Side-chain changes in an antibody Fv against bacterial RuvA

The target, the DNA replication and repair protein RuvA: MLNIRAPHVWIVRVQGESMRDAGIYDGGVLIVDRSITARTGQIVLAYVDNQPLVKRLAKAPDDRWLLESAHPDYKTITPDQYGSIDVFGVVTWDLTKHVR

The starting Fv: VH: QVQLVQSGGEVKKPGASVKVSCKASGYTFTQDLISWVRQAPGQGLEWMGWIFPEFGLTNYEQKFQGRVTMTTDTSTGTAYMELRSLTSDDTAVYYCARRLLLIVDGPPNDNMGVWGQGTTVTVSS VL: DIQLTQSPDSLAVSLGERATINCKSSQSLLDGPGFINEFAWYQQKPGQPPKLLIYWVSRRASGVPDRFSGSGSGTDFTLTISSLQAEDVAVYYCQQDYSFSFTFGGGTKVDIK

This is the structural model for those sequences.
Amino acid sequence: MLNIRAPHVWIVRVQGESMRDAGIYDGGVLIVDRSITARTGQIVLAYVDNQPLVKRLAKAPDDRWLLESAHPDYKTITPDQYGSIDVFGVVTWDLTKHVR
Amino acid sequence: QVQLVQSGGEVKKPGASVKVSCKASGYTFTQDLISWVRQAPGQGLEWMGWIFPEFGLTNYEQKFQGRVTMTTDTSTGTAYMELRSLTSDDTAVYYCARRLLLIVDGPPNDNMGVWGQGTTVTVSS
Amino acid sequence: DIQLTQSPDSLAVSLGERATINCKSSQSLLDGPGFINEFAWYQQKPGQPPKLLIYWVSRRASGVPDRFSGSGSGTDFTLTISSLQAEDVAVYYCQQDYSFSFTFGGGTKVDIK
Repeated sequence: MLNIRAPHVWIVRVQGESMRDAGIYDGGVLIVDRSITARTGQIVLAYVDNQPLVKRLAKAPDDRWLLESAHPDYKTITPDQYGSIDVFGVVTWDLTKHVR
Repeated sequence: QVQLVQSGGEVKKPGASVKVSCKASGYTFTQDLISWVRQAPGQGLEWMGWIFPEFGLTNYEQKFQGRVTMTTDTSTGTAYMELRSLTSDDTAVYYCARRLLLIVDGPPNDNMGVWGQGTTVTVSS
Repeated sequence: DIQLTQSPDSLAVSLGERATINCKSSQSLLDGPGFINEFAWYQQKPGQPPKLLIYWVSRRASGVPDRFSGSGSGTDFTLTISSLQAEDVAVYYCQQDYSFSFTFGGGTKVDIK
């Protein structure tokens, strides 16, 4: 289940709407697991040109990573649009509190 | 003007408990962690644990497991740290500090720059 | 389970001269959120709480003078005060945050020579 004490597990907060249609909302809390090998279709925390982003991984025709948003107003980031990428870890849980 | 204001100093006997408060203001209390750090006289900084008020999650340093309880009162924006079974080795200044979470897809932010003023706890026989 | 070892334990530097403080971690800090940005330096004066100087290895906190700079990667990190001022007499601590388990170095006392 949720294990926040493991050394490969990280907790981060989301700002913005780029992954809204994947159920990840502004102010949400993500659990990121660095022990999981990232693959196509997974939602990841990635550092793109040293900027932390949460996106869905996909493959470009040249086998480089595409970074897909889950929101109609946010474009896919293509390999020609980044200089460096570091897939930090795989998002395993998101936590959204609905009771105040 | 983010502020953390702690309760006043206390003198305790060995075997007693102490509960230190930390009242937060100037930000949304539930959105970030509160860490507790202590400093014995003439010694360095020792992390004790943190609490995440939004979800009631805690993480205690192994040394303090079983002796410490961290809680919050979200209606007042106050964090509490209770340390039980005190010994003279627990004589220290106790600090609370706000720890920001990394925010992804948002603007950059500072991590941790706000500390309480400290609460002196003296344990003497 | 990361240990931070600061050196030296104390340092005496003439006014206007450079002070250099080192901090070595027992493991590489490359496992942070894509950055070694969970590495920080604090200044503490007697009777006061610690004050954040540098975060994310090299970024100065608001209001911190330009004479303070941080650098490093992997296991080796450095705080530099390019021109020591009288108000810089303090104890300095390095700190890292690995999976939200915080570790502080043992501290370095900086005095005027």

The site lay across the target's strands at Val9 to Val14 and Pro52 to Val54, and took in nearby loops. Heavy CDR-H3 ran alongside Arg13 and Gln15, backbone to backbone. Heavy CDR-H2 covered Ile4, Val29 and Leu95, while the light chain met Trp10, Arg34 and Tyr47.

Binder residues are marked heavy or light and numbered sequentially along each chain; unmarked residues are the target's. Every structure and outcome here came from computational prediction, judged at the interface, and none was measured.

Mutant 1. The change was light I36R, at a CDR-L1 isoleucine with no lasting hold on the target. It scored level with the running best, the starting Fv, and was not kept. The arginine found no regular partner either, so its charge apparently had little to offer.

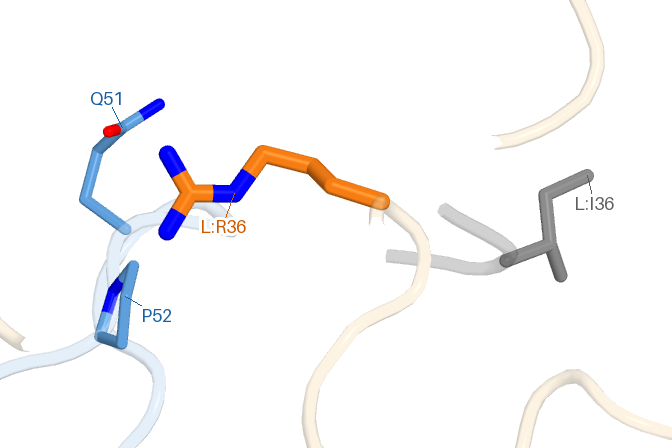
Light I36R near Gln51 and Pro52, with the old binder laid onto the new pose, the old side chain gray, the new one orange and target residues blue. Throughout, dashed lines are the polar contacts of just the one model drawn; the discussion ignores those that don't recur across predictions.

Mutant 2. Light P33S replaced a CDR-L1 proline that rested against Tyr47. The mutant tied with the running best, which stayed in place. Serine only grazed Arg34 and Val87, but light Trp56 now met Tyr47, perhaps making up for the proline.

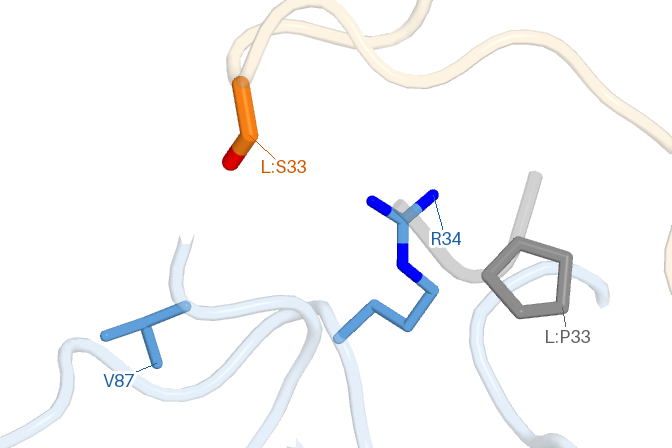
Light P33S beside Arg34 and Val87, with the old binder laid onto the new pose.

Mutant 3. Heavy L102F came with light F100Q. Heavy Leu102, in CDR-H3, touched Val12 and paired its backbone with Arg13; light Phe100, in CDR-L3, lay against Trp10 and Ile11. Together they scored about even with the running best and were set aside. The new phenylalanine kept the leucine's contacts and added Tyr47 and Pro52, while the glutamine all but let go of Trp10 and Ile11. A gain may have cancelled a loss.

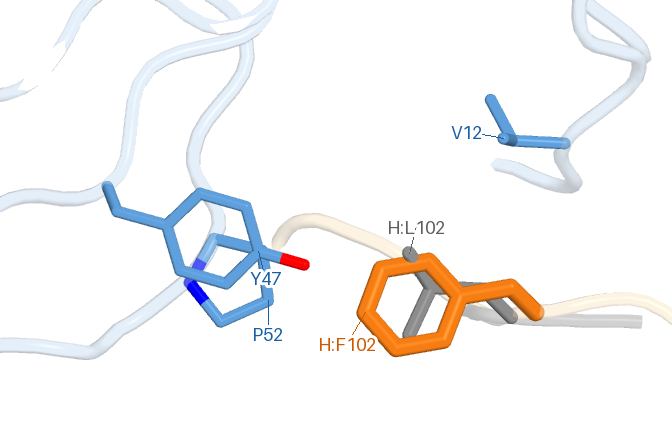
Heavy L102F with Val12, Tyr47 and Pro52.

Mutant 4. Both changes, heavy L101E and heavy D105M, fell in CDR-H3. Heavy Leu101 sat against Ile11 and Arg13. Heavy Asp105 touched Leu53 and hydrogen-bonded to Ser18 and the backbones of Pro52 and Val54. The mutant scored far below the running best. The complex could not be modelled reliably, so there were no new contacts to read. A charge beside Ile11 or the loss of the aspartate's bonds could have been responsible.

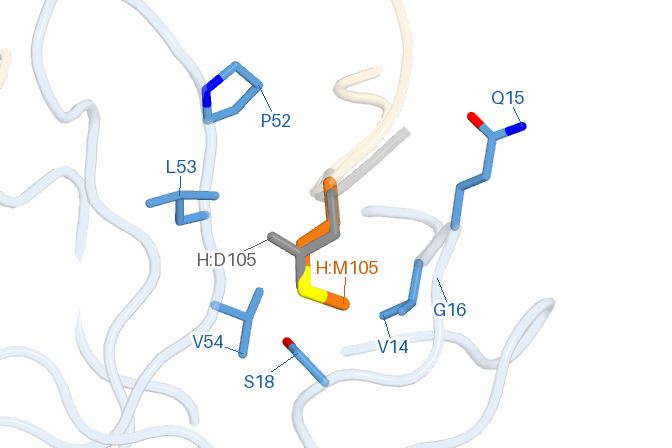
Heavy D105M with Gln15, Ser18, Pro52, Leu53 and Val54.

Mutant 5. Light D31Y removed a CDR-L1 salt bridge to Arg34, and light S99Q replaced a CDR-L3 serine that touched Pro7 and bonded to its backbone. The pair scored much like the running best and was not carried forward. Tyrosine spread over Trp10, Arg34 and Phe88, and glutamine leaned on Pro7 and Trp10. The added surface seemed to offset the lost polar bonds.

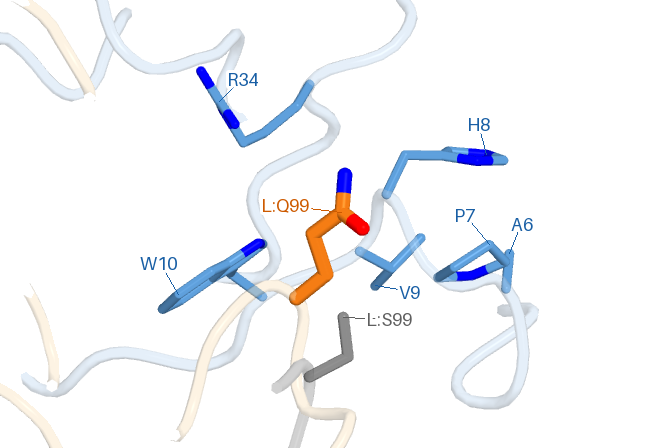
Light S99Q with Pro7, His8, Val9 and Trp10.

Mutant 6. Heavy D105M now stood alone, again replacing the aspartate that bonded to Ser18, Pro52 and Val54. It scored on a par with the running best and was not adopted. Methionine gave up those bonds and settled against Leu53 and Val54. Since this was tolerated, the failure of mutant 4 pointed to heavy L101E, alone or in combination, probably because a carboxylate suited the nonpolar Ile11 poorly.

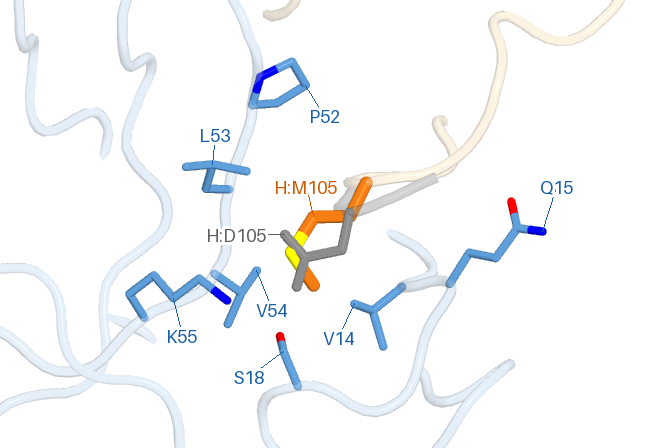
Heavy D105M with Ser18, Leu53, Val54 and Lys55.

Mutant 7. Light P33K put a long, positive side chain in place of the proline beside Tyr47. It scored neither above nor below the running best, and the proline stayed. Lysine merely brushed Arg34, Ile36, Asp86 and Val87. As with serine, the proline's contact looked dispensable in this design.

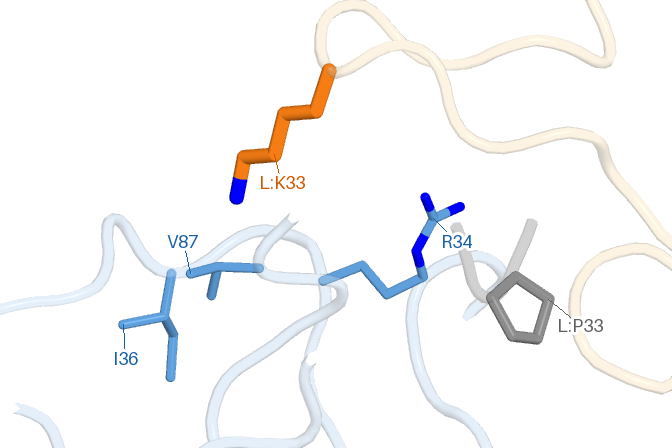
Light P33K near Arg34, Ile36 and Val87, with the old binder laid onto the new pose.

Mutant 8. Heavy D105E added a methylene to the aspartate that met Ser18, Pro52, Leu53 and Val54. The mutant scored above the running best and took its place. Glutamate lost the bond to Val54, kept the other contacts and formed a salt bridge with Lys55. Its likely advantage was having both charge and reach: aspartate was shorter, and methionine was uncharged.

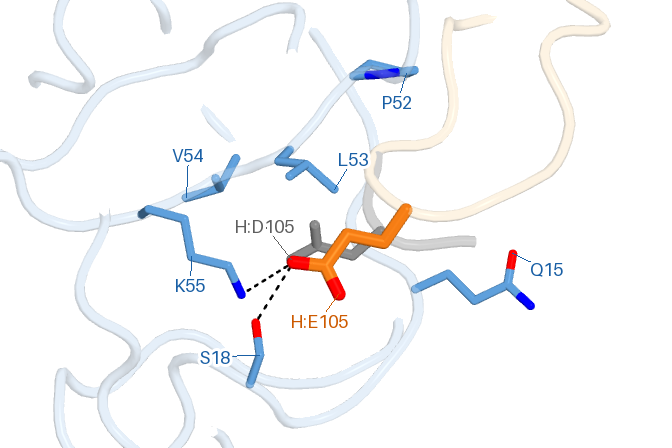
Heavy D105E with Ser18, Pro52, Leu53 and Lys55.

Mutant 9. Heavy V104Y enlarged a CDR-H3 valine that nestled among Val12, Leu45, Leu53 and Val54, its backbone paired with Arg13 and Gln15. This scored far below the running best. No trustworthy arrangement of the complex emerged. The hydrophobic pocket was probably too small for tyrosine, and crowding there would also have disturbed the backbone pairing.

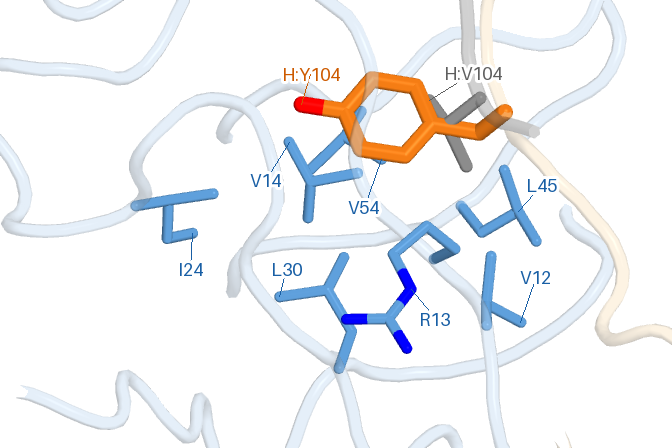
Heavy V104Y with Val12, Val14, Leu45 and Val54.

Mutant 10. Heavy L102F returned by itself, in the design carrying heavy Glu105, where the leucine touched Val12 and Pro52 and paired with Arg13. Scoring above the running best, it was carried forward. Phenylalanine kept the same partners, and its broader ring plausibly covered them better. Nearby, heavy Val104 gained Val14 but lost its bond to Gln15, and heavy Glu105 released Ser18. Light F100Q may have masked this benefit in mutant 3, although the background also differed.

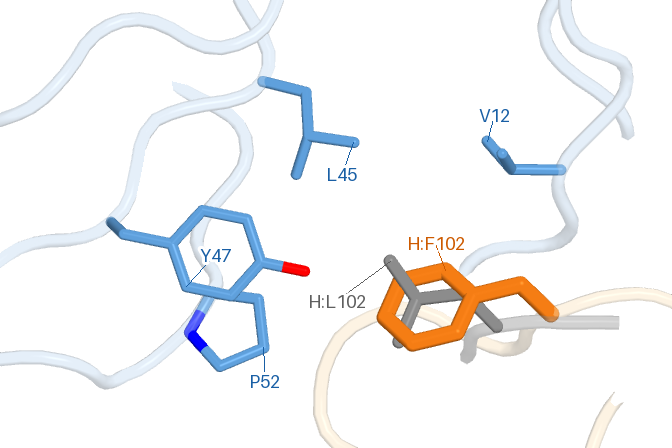
Heavy L102F with Val12, Leu45, Tyr47 and Pro52.

Mutant 11. Heavy N59D altered a CDR-H2 asparagine that, in the running best, lay against Arg5 and hydrogen-bonded to it. Light D97F altered a CDR-L3 aspartate at the fringe of Trp10. The pair scored below the running best. The new aspartate formed a salt bridge with Arg5, but the phenylalanine found no stable contact, light Glu38 left Trp10 and heavy Phe55 left Lys97. Those losses may have outweighed the bridge, though neither change could be blamed separately.

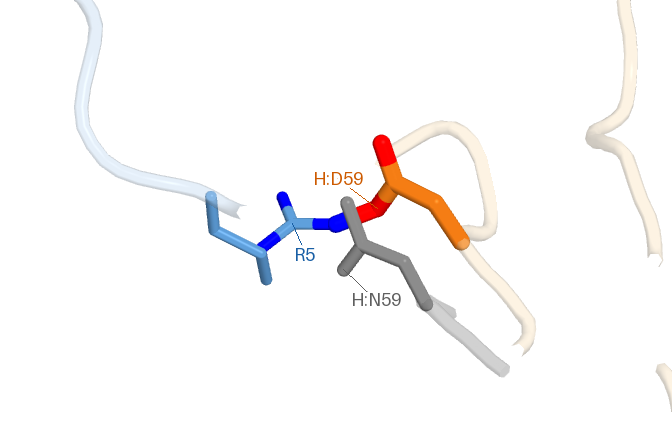
Heavy N59D with Arg5.

Mutant 12. Heavy F55D exchanged a CDR-H2 ring lying across Val29, Leu95 and Lys97 for a short acid. The result scored far below the running best. Aspartate scarcely reached Leu95 and made no salt bridge with Lys97. This patch apparently needed nonpolar cover, which an opposite charge near the lysine could not replace.

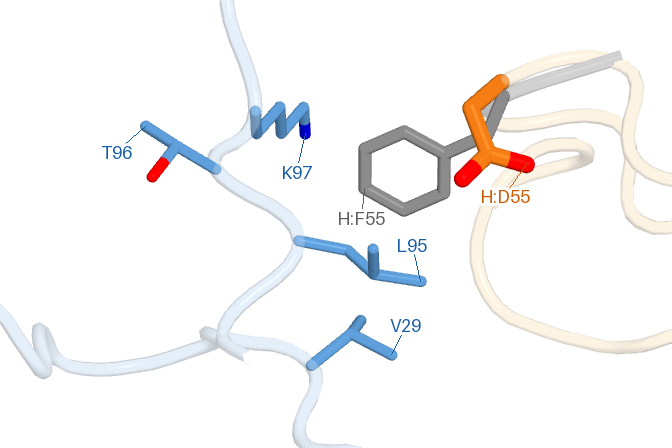
Heavy F55D with Val29, Leu95, Thr96 and Lys97.

Mutant 13. Light I36R was tried again, now alongside heavy Phe102 and heavy Glu105, with the isoleucine still making no regular target contact. It scored below the running best. Arginine again had no partner; heavy Ile103 lost Gln15, while heavy Val104 regained its bond there. The contacts did not explain why a once neutral change now carried a cost.

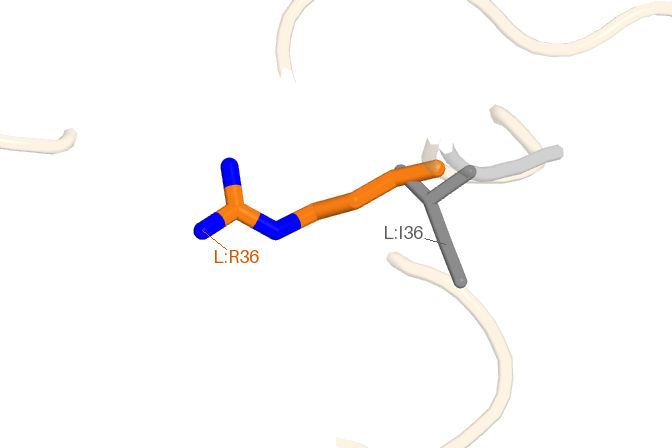
Light I36R, with no target residue close enough to be drawn.

Mutant 14. Heavy F55I and heavy V104I put isoleucine in place of both the ring over Val29, Leu95 and Lys97 and the valine in the pocket around Leu45. This combination scored below the running best. Heavy Ile104 kept all the valine's contacts, whereas heavy Ile55 held only Leu95, and heavy Glu54 lost its backbone bond to Lys97. Losing the ring was the likelier cause, consistent with mutant 12, but neither change was tested alone.

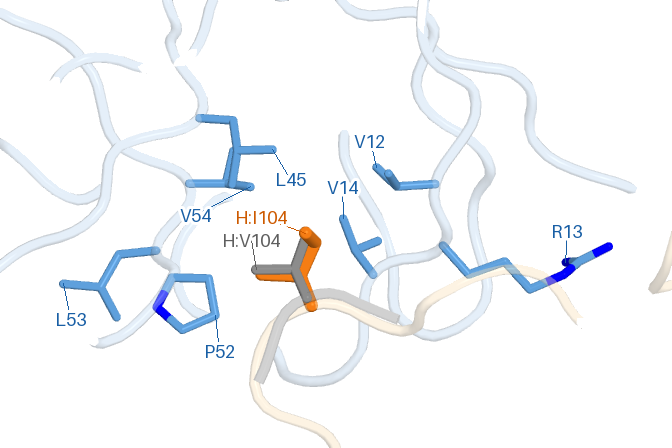
Heavy V104I with Val12, Val14, Leu45, Pro52, Leu53 and Val54.

Mutant 15. Heavy T58I was paired with light F35N. The CDR-H2 threonine had a backbone hydrogen bond to Arg5, and the CDR-L1 phenylalanine lay against Arg34, Tyr47, Asp86 and Phe88. The mutant scored above the running best and succeeded it. Isoleucine only skimmed Ile4. Asparagine stayed against Tyr47 and gained a backbone hydrogen bond with it, as did light Pro33, which also reached Val12. The smaller residue may have let CDR-L1 sit closer, but the credit belonged to the pair.

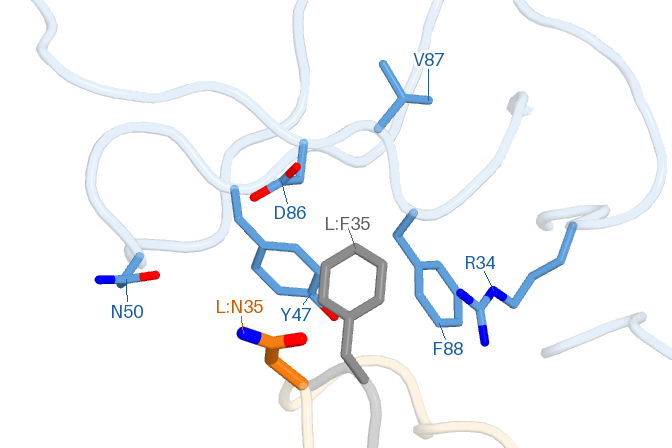
Light F35N with Arg34, Tyr47, Asp86 and Phe88.

Mutant 16. Heavy G106Y placed a large ring on a CDR-H3 glycine that made only glancing contact with Gln15. It scored far below the running best. Tyrosine did no more at Gln15, while heavy Val104 lost Val14 and heavy Glu105 lost its backbone bond to Gln15. The loop may have relied on a backbone shape that glycine adopts easily, or lacked room for the ring.

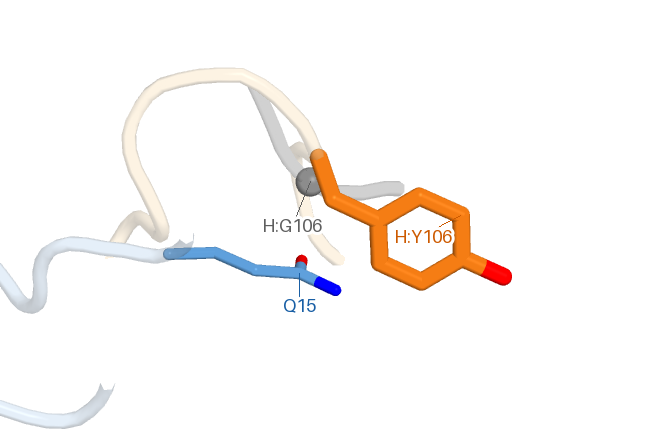
Heavy G106Y with Gln15.

The best design overall was mutant 15, carrying heavy T58I, heavy L102F, heavy D105E and light F35N. It scored far above the starting Fv, and its interface was predicted with confidence.

Its sequence: VH: QVQLVQSGGEVKKPGASVKVSCKASGYTFTQDLISWVRQAPGQGLEWMGWIFPEFGLINYEQKFQGRVTMTTDTSTGTAYMELRSLTSDDTAVYYCARRLLFIVEGPPNDNMGVWGQGTTVTVSS VL: DIQLTQSPDSLAVSLGERATINCKSSQSLLDGPGNINEFAWYQQKPGQPPKLLIYWVSRRASGVPDRFSGSGSGTDFTLTISSLQAEDVAVYYCQQDYSFSFTFGGGTKVDIK

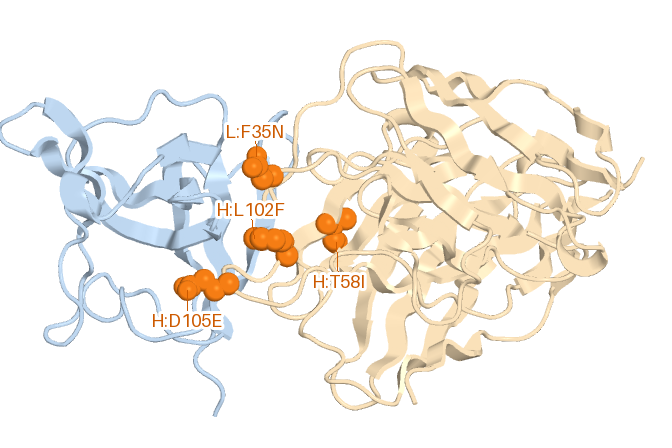
The whole final complex, with the target pale blue, the binder pale orange and side chains that differ from the start as orange spheres.

Above all, the predictions favored a CDR-H3 paired backbone to backbone with Arg13 and presenting well-fitted nonpolar side chains. That meant leucine at heavy 101 against Ile11, phenylalanine at heavy 102 over Val12 and Pro52, and a compact valine at heavy 104 in the Leu45 pocket. Glutamate was preferred at heavy 105, although its bridge to Lys55 was absent from the final model, and heavy 106 did better as glycine.

Around that core, the predictions favored an aromatic ring at heavy 55 over Val29, Leu95 and Lys97, beside the salt bridge from heavy Glu54 to Arg13. The light chain contributed aromatic cover for Trp10 through light Tyr98 and light Phe100. It also made backbone hydrogen bonds with Tyr47, with asparagine at light 35 favored in company with isoleucine at heavy 58.

The changes to avoid, by these predictions, were tyrosine at heavy 104 or heavy 106, an acid at heavy 55 and probably at heavy 101, and arginine at light 36, which was neutral at best.